# A minibinder against a DUF3990 domain-containing protein

The target, a DUF3990 domain-containing protein from Enterobacteriaceae (possibly one domain of it): MRIYHGSRALFDSFEPLFFGTGEGTGLAFWFIDNFDGADYHAHMISRLPVHTPRVYTCEFPDHLPVADLDASLSSQPKILERLWDTLPVELAFELPTEGRNWGTHLLTRWAVLSGKTGENSDLIDLLFSRCGIMGAHNLQGGCGNTRYKGRCTVIFAGAAHHIRILKTQEV

The starting design, a 64-residue minibinder: GLTREEAEEIILSKGKEIFSKYGKSTEGLTYESVIETLEKNDSMSPFILELAEMVFEVEDQVDQ

The two are predicted to dock like this:
């Protein structure tokens, strides 16, 4: 899977200790499916003279499981099967297979059962640590709420070693 | 255009809307903390990107 990362910094690999903070930054790395979207993002976050906007062209293995949070589970049967096999039974039995709310439902129910606060980091931890899901499309509703369109993908920090940087370009 | 003070008020007001939209606490939120959130984050998340777009657009309206 070809994915693009816009950044204000130069680096050789996606290391959790070397990236800044942000929604899911310490637990996930953000990508978009096209160069122009990453270029736009790189410029939007390059606010200081020390910043140099860059686009990282990357590859993530197609066979590794990445869940789509803006699609029904019935439309992604390999993800659904994995969730059924690995979730706590209480969550698996109530998992909605139709509609686009399964991620929100899962986060809400897991927060109640585990005493967590219901942050996206709780969902990321559940999906990666319990279910072996390596990333997610359309976390936070994806890029539809921003000026530049494309499919946003997060790769969870525990799967970051599977990301291969093919090219780095100053933009 | 806007004065610097007007821009800061708008950034805070719209920043609160964006923080709330993404489930973030707005308690104690200030103009400075909105800017700090942007400067500390290099993520391409929808939250950060929407916040950056708003700040850029408002600052572009500030009088020299």
């Amino acid at each position: 899977m070809r994915i693009y990362h816009g950044s204000r910094a130069l680096f050789d690999s996606f290391e959790p200790l070397f990236f800044g903070t942000g929604e899911g930054t310490g637990l996930a790395f953000w990508f978009i499916d096209n160069f122009d979207g990453a270029d736009y993002h790189a410029h939007m976050i390059s606010r200081l003279p020390v910043h140099t906007p860059r686009v990282y062209t990357c590859e993530f293995p197609d066979h590794l499981p990445v869940a789509d949070l803006d699609a029904s589970l019935s439309s992604q049967p390999k993800i659904l099967e994995r969730l059924w096999d690995t979730l706590p039974v209480e969550l698996a039995f109530e998992l909605p297979t139709e509609g686009r709310n399964w991620g929100t439902h899962l986060l809400t129910r897991w927060a109640v059962l585990s005493g967590k606060t219901g942050e996206n980091s709780d969902l990321i931890d559940l999906l990666f640590s319990r279910c072996g899901i390596m990333g997610a499309h359309n976390l936070q509703g994806g890029c539809g709420n921003t000026r530049y369109k494309g499919r946003c993908t997060v790769i969870f920090a525990g799967a970051a070693h599977h990301i291969r940087i093919l090219k780095t370009q100053e933009v | 255009g806007l004065t610097r003070e007007e821009a800061e008020e708008i950034i805070l007001s719209k920043g609160k809307e964006i923080f709330s939209k993404y489930g973030k606490s707005t308690e104690g939120l200030t103009y400075e903390s909105v800017i700090e959130t942007l400067e500390k984050n290099d993520s391409m998340s929808p939250f950060i990107l929407e916040l950056a777009e708003m700040v850029f657009e408002v600052e572009d309206q500030v009088d020299q």

## The site

The site combines target strands bearing His5, Gly6 and Trp30, a helix bearing Tyr40, His41 and Met44, and loops bearing Arg8, Glu23, Arg47 and Gln140 through Arg147. The binder meets it mainly with the end of helix 2, helix 3 and the central loop between them. All structures and binding effects here come from computation, not measurement. Each design mutates the working design, the best so far, and is compared with it.

## The central loop and helix 3

Design 1 changes the binder by Asn41Ser, Met44Gln and Leu49Met. The predicted consequence is enhanced binding. The binder's Met44 lies against the target's strands, and Gln44 stays there while adding hydrogen bonds to the backbone of target Tyr4 and Gly6. An amide plausibly suits a recess lined with backbone polar groups, though no mutation is tested alone. Ser41 keeps a backbone bond to target Arg8 but loses target Gly22, while Met49 exchanges target Tyr40 and Met44 for Cys143. All three are carried forward.

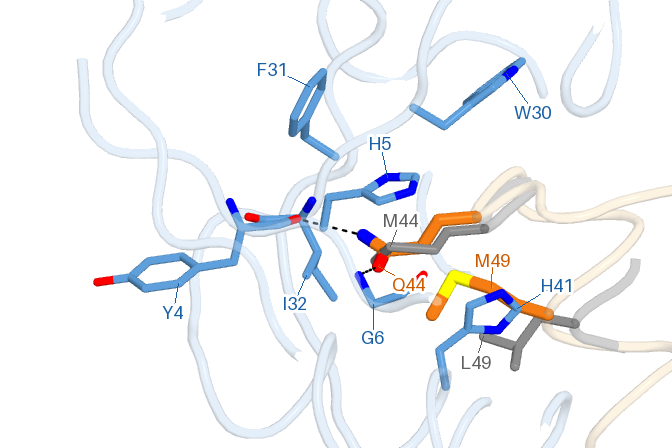
Met44Gln and Leu49Met with target Tyr4, Gly6, Trp30 and His41, showing old side chains in gray, new ones in orange and target residues in blue. The close-ups each come from a single predicted structure, whose polar contacts are dashed; some don't hold up in repeat predictions, and the text doesn't count them.

In design 2, Lys24Arg, Phe47Tyr, Ile48Leu and Glu53Pro are predicted to strongly disfavor binding. No reliable complex emerges. The binder's Glu53 normally hydrogen-bonds to target Tyr40 and the Arg147 backbone. Proline cannot do so and tends to disrupt helices, making it a likely culprit in helix 3, although the other mutations may contribute.

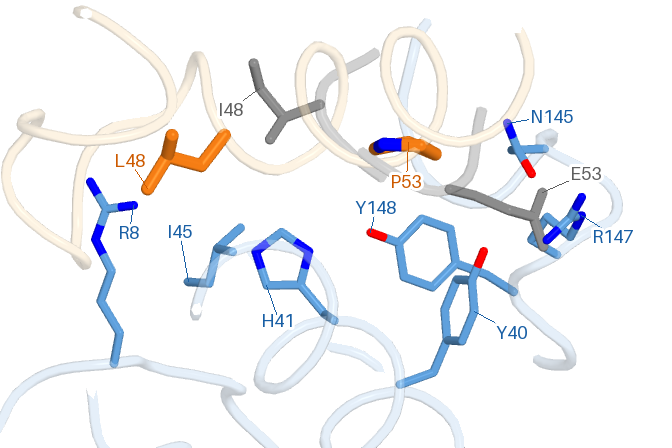
Glu53Pro and Ile48Leu with target Tyr40, His41, Ile45 and Arg147.

Design 3, with Ile48Met, is predicted to outbind the working design. Early in helix 3, Ile48 only grazes target Glu23, His41 and Ile45. The longer, more flexible methionine settles against Glu23, which also gains a hydrogen bond from binder Ser45, while binder Gln44 loses target Phe31. Extra reach probably explains the benefit, and Met48 is retained.

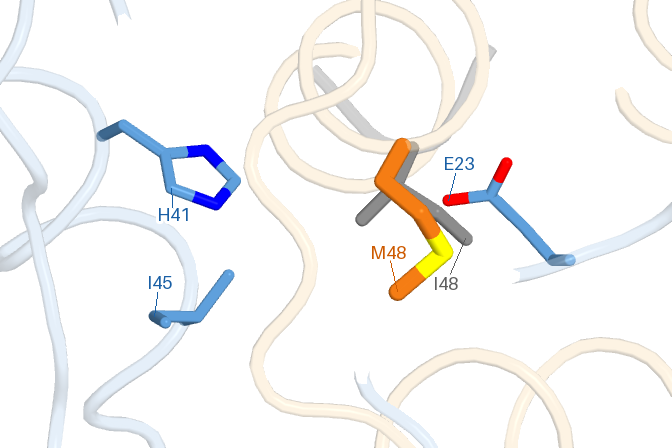
Ile48Met with target Glu23, His41 and Ile45.

## The arginine edge and the binder's loops

With Glu39Leu, design 4 is expected to bind far more weakly. The binder's Glu39, in helix 2, forms salt bridges with target Arg8 and Arg47. Leucine keeps the backbone bond to Arg8 and touches target Leu48, but this nonpolar contact apparently cannot replace the charge pairing.

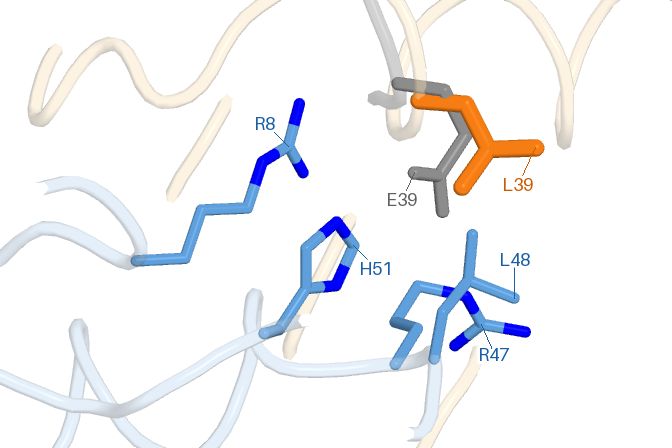
Glu39Leu with target Arg8, Arg47 and Leu48.

Design 5 introduces Glu39Asp, Asp42Phe, Ser43Leu and Glu59Val. A severe impairment is predicted, with no dependable binding geometry. In the working design, Asp42 hydrogen-bonds to target His5, Ser7 and Arg8, Ser43 to target Glu23, and Glu59 pairs with target Arg47. Three polar side chains become hydrophobic at once, so the design cannot tell us whether the shorter acid at 39 is tolerated.

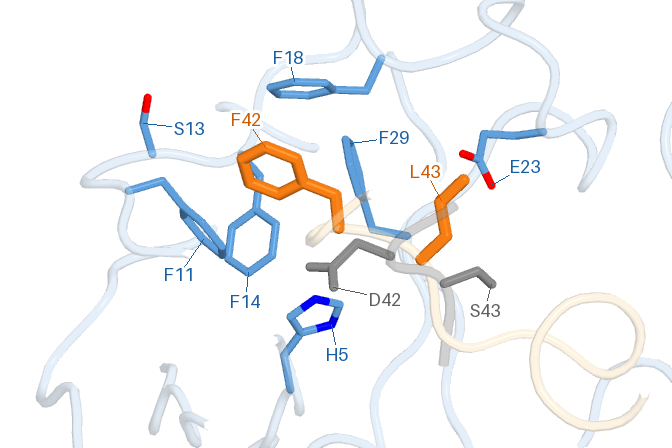
Asp42Phe and Ser43Leu with target His5, Phe11 and Glu23.

In design 6, Lys24Tyr has a roughly neutral influence on predicted binding. This position, in the loop after helix 1, trades a hydrogen bond to the backbone of target Glu23 for one to target Gln140, and binder Asp42 loses its bond to target Arg8. The changes seem to balance, and the working design keeps Lys24.

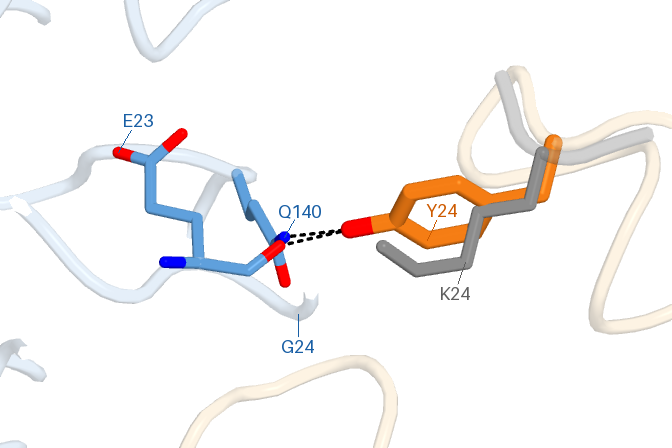
Lys24Tyr with target Glu23, Gly24 and Gln140.

Design 7, combining Lys24Tyr, Glu39Leu and Val58Ile, falls far short of the working design in predicted binding. Tyr24 again reaches target Gln140, and position 58 has no lasting target contact with either side chain. Leu39 gives up both salt bridges and merely brushes target Arg8. Given designs 4 and 6, it probably accounts for the loss.

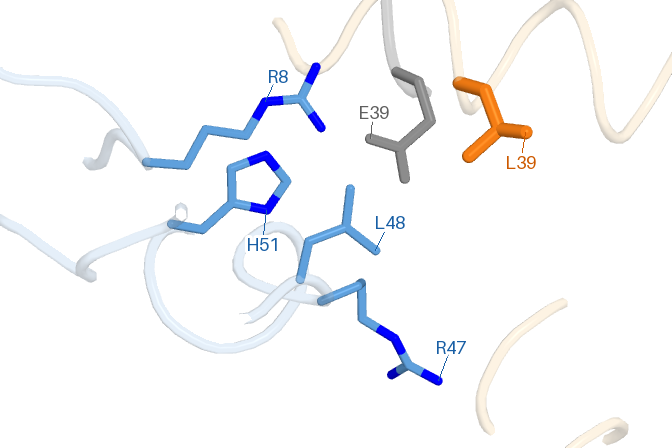
Glu39Leu with target Arg8, Arg47 and His51.

With Glu39Ala, design 8 is expected to bind more weakly. Alanine preserves the backbone bond to target Arg8 but neither salt bridge, and new bonds from binder Ser41 and Asp42 to target Gly22 and His41 do not compensate. Deleting the acid thus appears costly in itself. The contacts do not explain why alanine costs less than leucine.

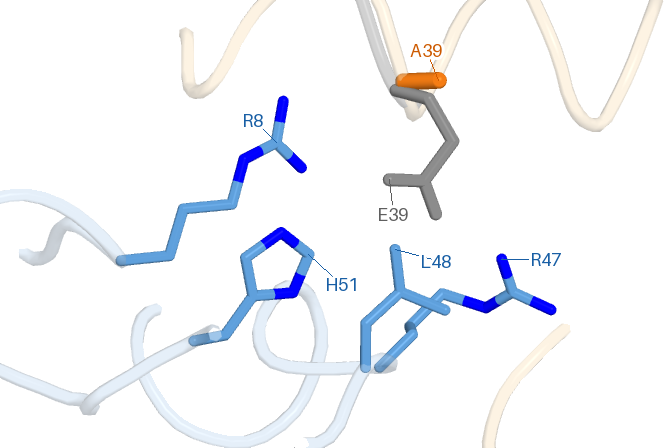
Glu39Ala with target Arg8 and Arg47.

Design 9 reverses the charge with Glu39Arg. What follows is a large predicted impairment. The backbone bond to target Arg8 survives, but the salt bridges disappear, and binder Ile35 loses touch with target Arg47. A positive side chain beside two arginines probably adds repulsion to the lost attraction.

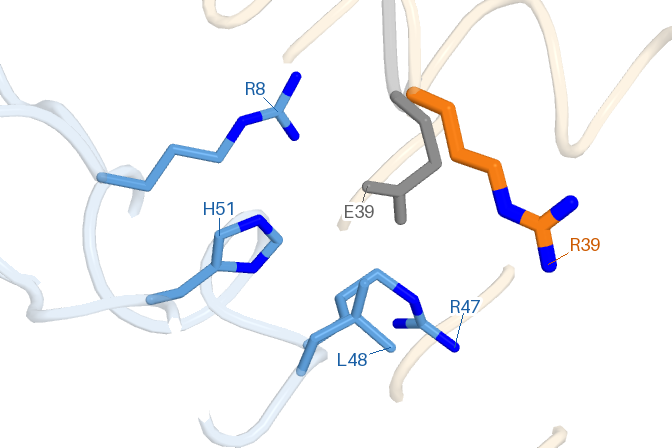
Glu39Arg with target Arg8, Arg47 and Leu48.

## The central loop and its flanking helices

In design 10, Lys21Thr, Asp42Ser, Ser43His and Gln44Leu heavily disfavor binding in the prediction, leaving the binder without a credible placement. Lys21 only skims target Asn145, whereas the other three residues supply much of the central loop's hydrogen bonding. Leucine, for example, cannot reproduce the bonds from Gln44 to the target's strand backbone. Disrupting this network is the likely cause.

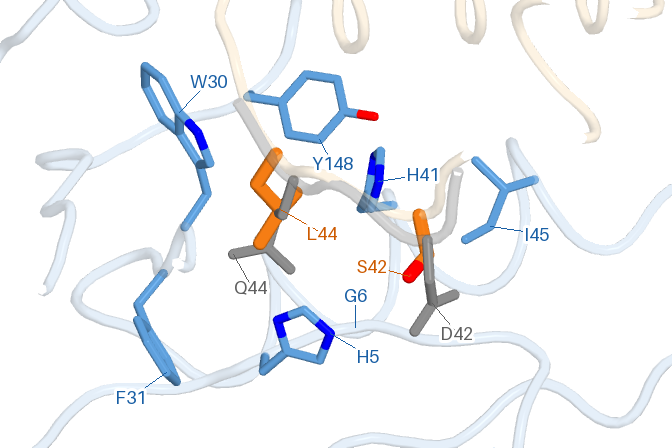
Gln44Leu and Asp42Ser with target His5, Gly6, Trp30 and His41.

Design 11, with Leu38Arg, Ala52Ser and Glu59Val, is predicted to underperform the working design by a wide margin. No convincing complex is found. Arg38 adds positive charge beside the binder's backbone bond to target Arg8, Ser52 puts a hydroxyl where alanine meets hydrophobic target Met44, and Val59 removes an acid from target Arg47. Any of these could be responsible.

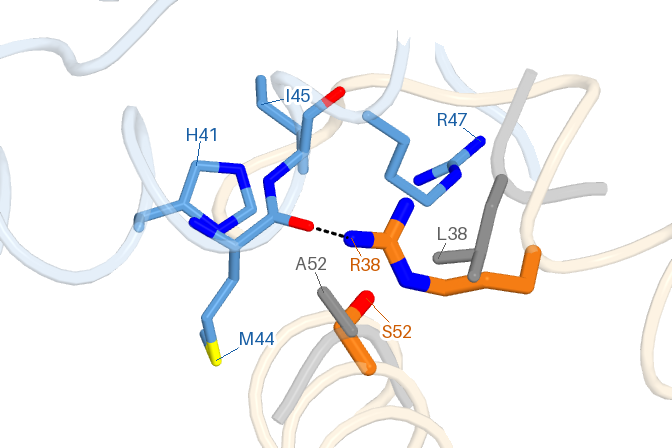
Leu38Arg and Ala52Ser with target Met44, Ile45 and Arg47.

With Glu39Lys, design 12 is expected to have severely compromised binding. This mutation alone leaves the binder's position uncertain. Like arginine, lysine offers positive charge where target Arg8 and Arg47 previously met an acid, which supports an electrostatic explanation.

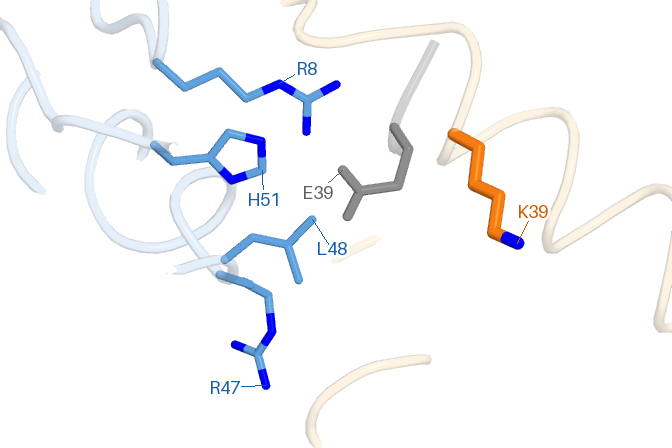
Glu39Lys with target Arg8, Arg47 and His51.

Design 13 alters helix 3 by Met49Tyr, Glu50Asp and Glu59Leu. The computed result is a major impairment, without a trustworthy docked structure. Flexible Met49 fits among target His41, Cys143 and Tyr148, where a rigid ring may be awkward. Glu50 has only marginal contacts, but Leu59 forfeits the salt bridge to target Arg47. The effects cannot be separated.

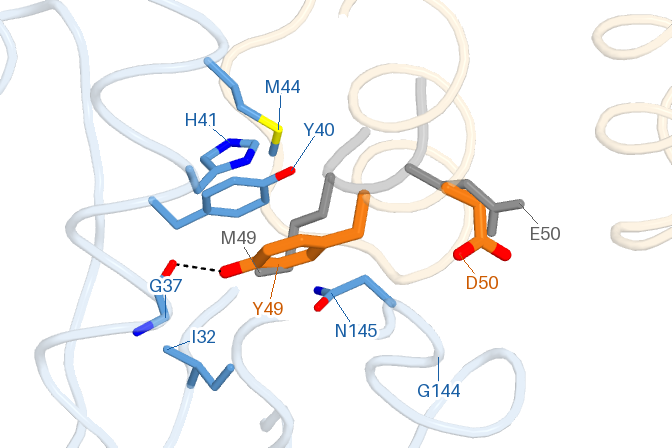
Met49Tyr and Glu50Asp with target Tyr40, His41, Gly144 and Asn145.

In design 14, Lys40Asn, Pro46Glu, Phe47Tyr and Glu50Ala are predicted to strongly disfavor binding, and the complex is not reliably defined. Lys40 and Glu50 are peripheral. Pro46, at the start of helix 3, nestles against target Trp30, Gln140 and Cys152, and Phe47 rests on target Glu23. Putting a charge in proline's largely nonpolar seat is a plausible, though unisolated, cause.

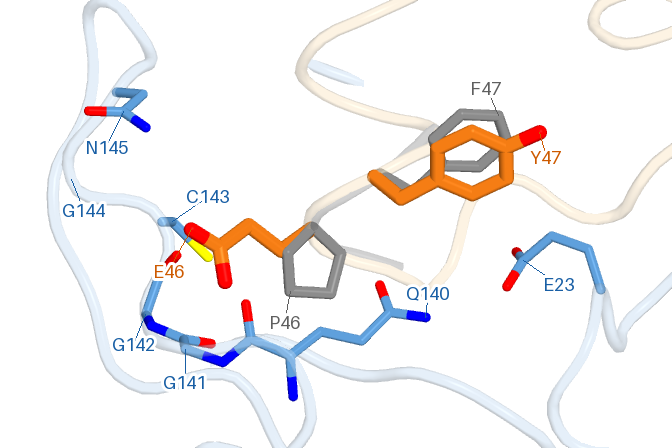
Pro46Glu and Phe47Tyr, overlaid on the working design's pose, with target Glu23 and Gln140 through Asn145.

Design 15, with Glu59Trp, is predicted to bind far less well than the working design. The salt bridge from helix 3 to target Arg47 disappears, and tryptophan finds no stable contact in return. Binder Asp42, Ser45 and Glu53 also lose interactions, suggesting that this acid helps seat the wider interface.

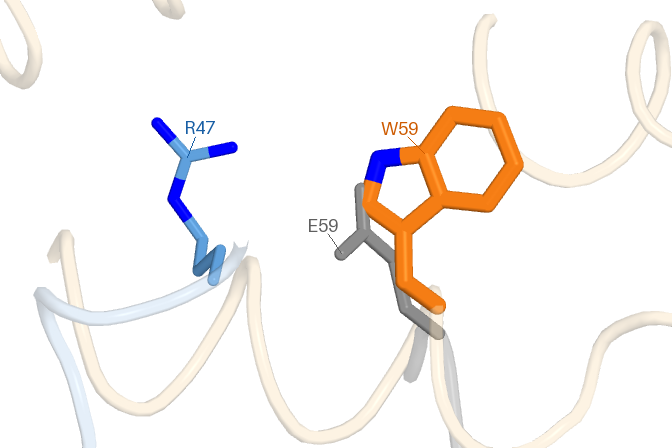
Glu59Trp with target Arg47.

## Helices 1 and 2 and the adjoining loops

With Phe19Tyr, Lys24Tyr, Gly28Asn and Leu38Tyr, design 16 is predicted to bind better. Tyr38, in helix 2, keeps the backbone bond to target Arg8, adds a hydrogen bond to the backbone of target Met44 and lies against target Ile45. Tyr24 now engages both target Glu23 and Gln140, while positions 19 and 28 stay clear of the target. Helix 3 gains contacts with target Gly144 and Asn145, although binder Glu39 loses its bridge to target Arg47. Since Lys24Tyr alone is neutral, the ring and hydroxyl of Tyr38 offer an attractive but unproven explanation. All four mutations enter the working design.

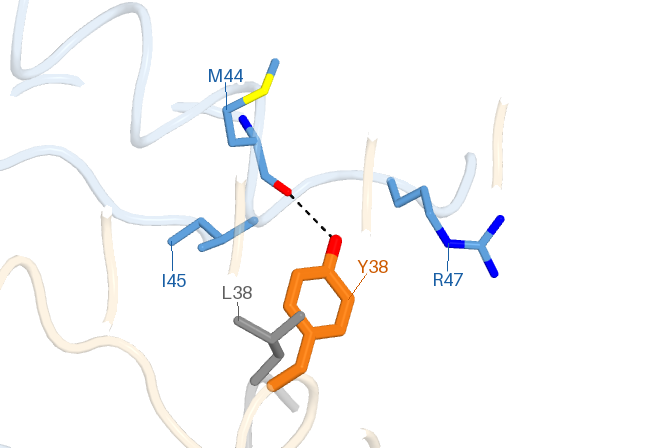
Leu38Tyr with target Met44, Ile45 and Arg47.

Design 17 makes the mutations Tyr24Ile, Asp42Asn and Phe47Tyr. A large impairment is predicted, with no well-defined complex. Isoleucine cannot make the side-chain hydrogen bonds of Tyr24, and asparagine turns one of the acceptor oxygens of Asp42 into a donor group near target Ser7 and Arg8. Tyr47 adds a hydroxyl near target Glu23, but its own effect remains unknown because it never appears alone.

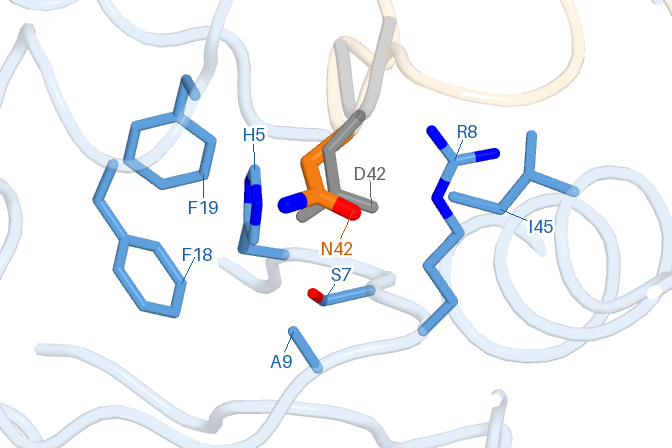
Asp42Asn with target His5, Ser7 and Arg8.

In design 18, Tyr38Glu, Asp42Glu and Ser43His greatly disfavor predicted binding, and no secure arrangement is obtained. Glu38 removes the ring from target Ile45. Glu42 keeps its charge but is longer, and His43 is much bulkier than the serine that bonds to target Glu23. The central loop may need short side chains here, though the loss of Tyr38 could also explain the result.

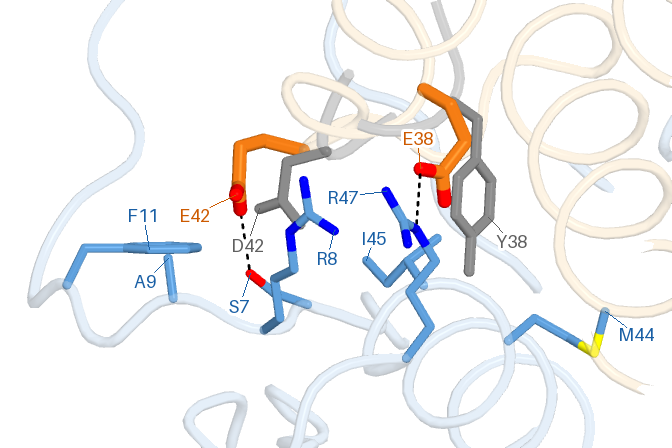
Asp42Glu and Tyr38Glu with target Ser7, Arg8, Met44 and Ile45.

Design 19, with Tyr22Asn, Gln44Met, Pro46Ser and Met49Gln, trails the working design by far in predicted binding. Its orientation on the target is unresolved. Restoring methionine at 44 removes the amide that bonds to target Tyr4 and Gly6. The other mutations put polar groups where the binder leans on target Gln140, Trp30 and Cys143, so hydrogen bonding and packing probably suffer together.

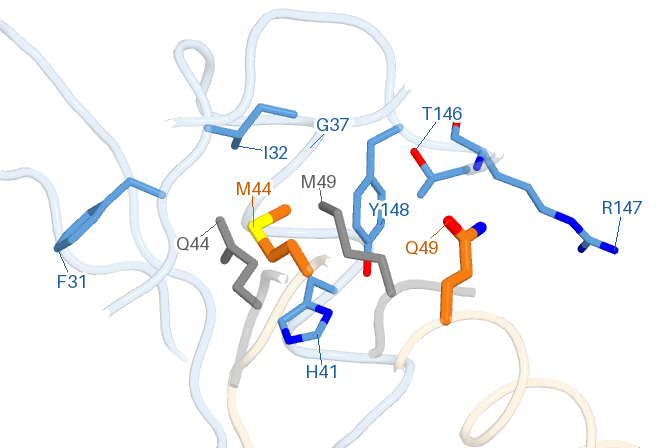
Gln44Met and Met49Gln with target Phe31, Ile32, His41 and Thr146.

## The whole interface

Design 16 is the best overall, with a confidently modelled interface and far better predicted binding than the starting design. It carries Phe19Tyr, Lys24Tyr, Gly28Asn, Leu38Tyr, Asn41Ser, Met44Gln, Ile48Met and Leu49Met.

Its sequence: GLTREEAEEIILSKGKEIYSKYGYSTENLTYESVIETYEKSDSQSPFMMELAEMVFEVEDQVDQ

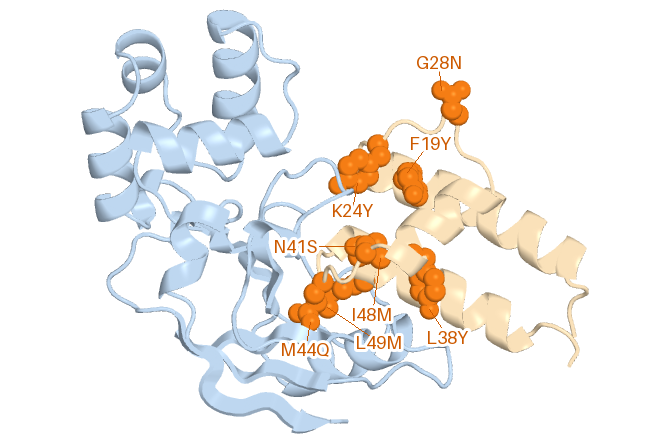
The final complex, with the target pale blue, the binder pale orange and side chains that differ from the start as orange spheres.

The predictions favor acids at binder positions 39 and 59, facing the target's Arg8 and Arg47. Single mutations support both, even though only Glu59 shows a salt bridge in the final model. They also favor methionine over isoleucine at 48, although its contact with target Glu23 does not persist.

The remaining preferences rest on modelled contacts and combined mutations. The central loop favors short polar residues at 42, 43 and 45, and glutamine at 44 to bond with the target's strand backbone. In helix 3, Pro46, Phe47, Met49, Ala52 and Phe56 supply nonpolar packing, while Glu53 hydrogen-bonds to target Tyr40 and Thr146. Tyrosines at 24 and 38 combine packing with hydrogen bonding at the margins.

The predictions argue most clearly against positive or hydrophobic residues at 39 and against replacing the acid at 59 with tryptophan. More tentatively, they discourage bulk at 42 and 43, nonpolar residues at 44, polar residues at 46 and proline in the middle of helix 3.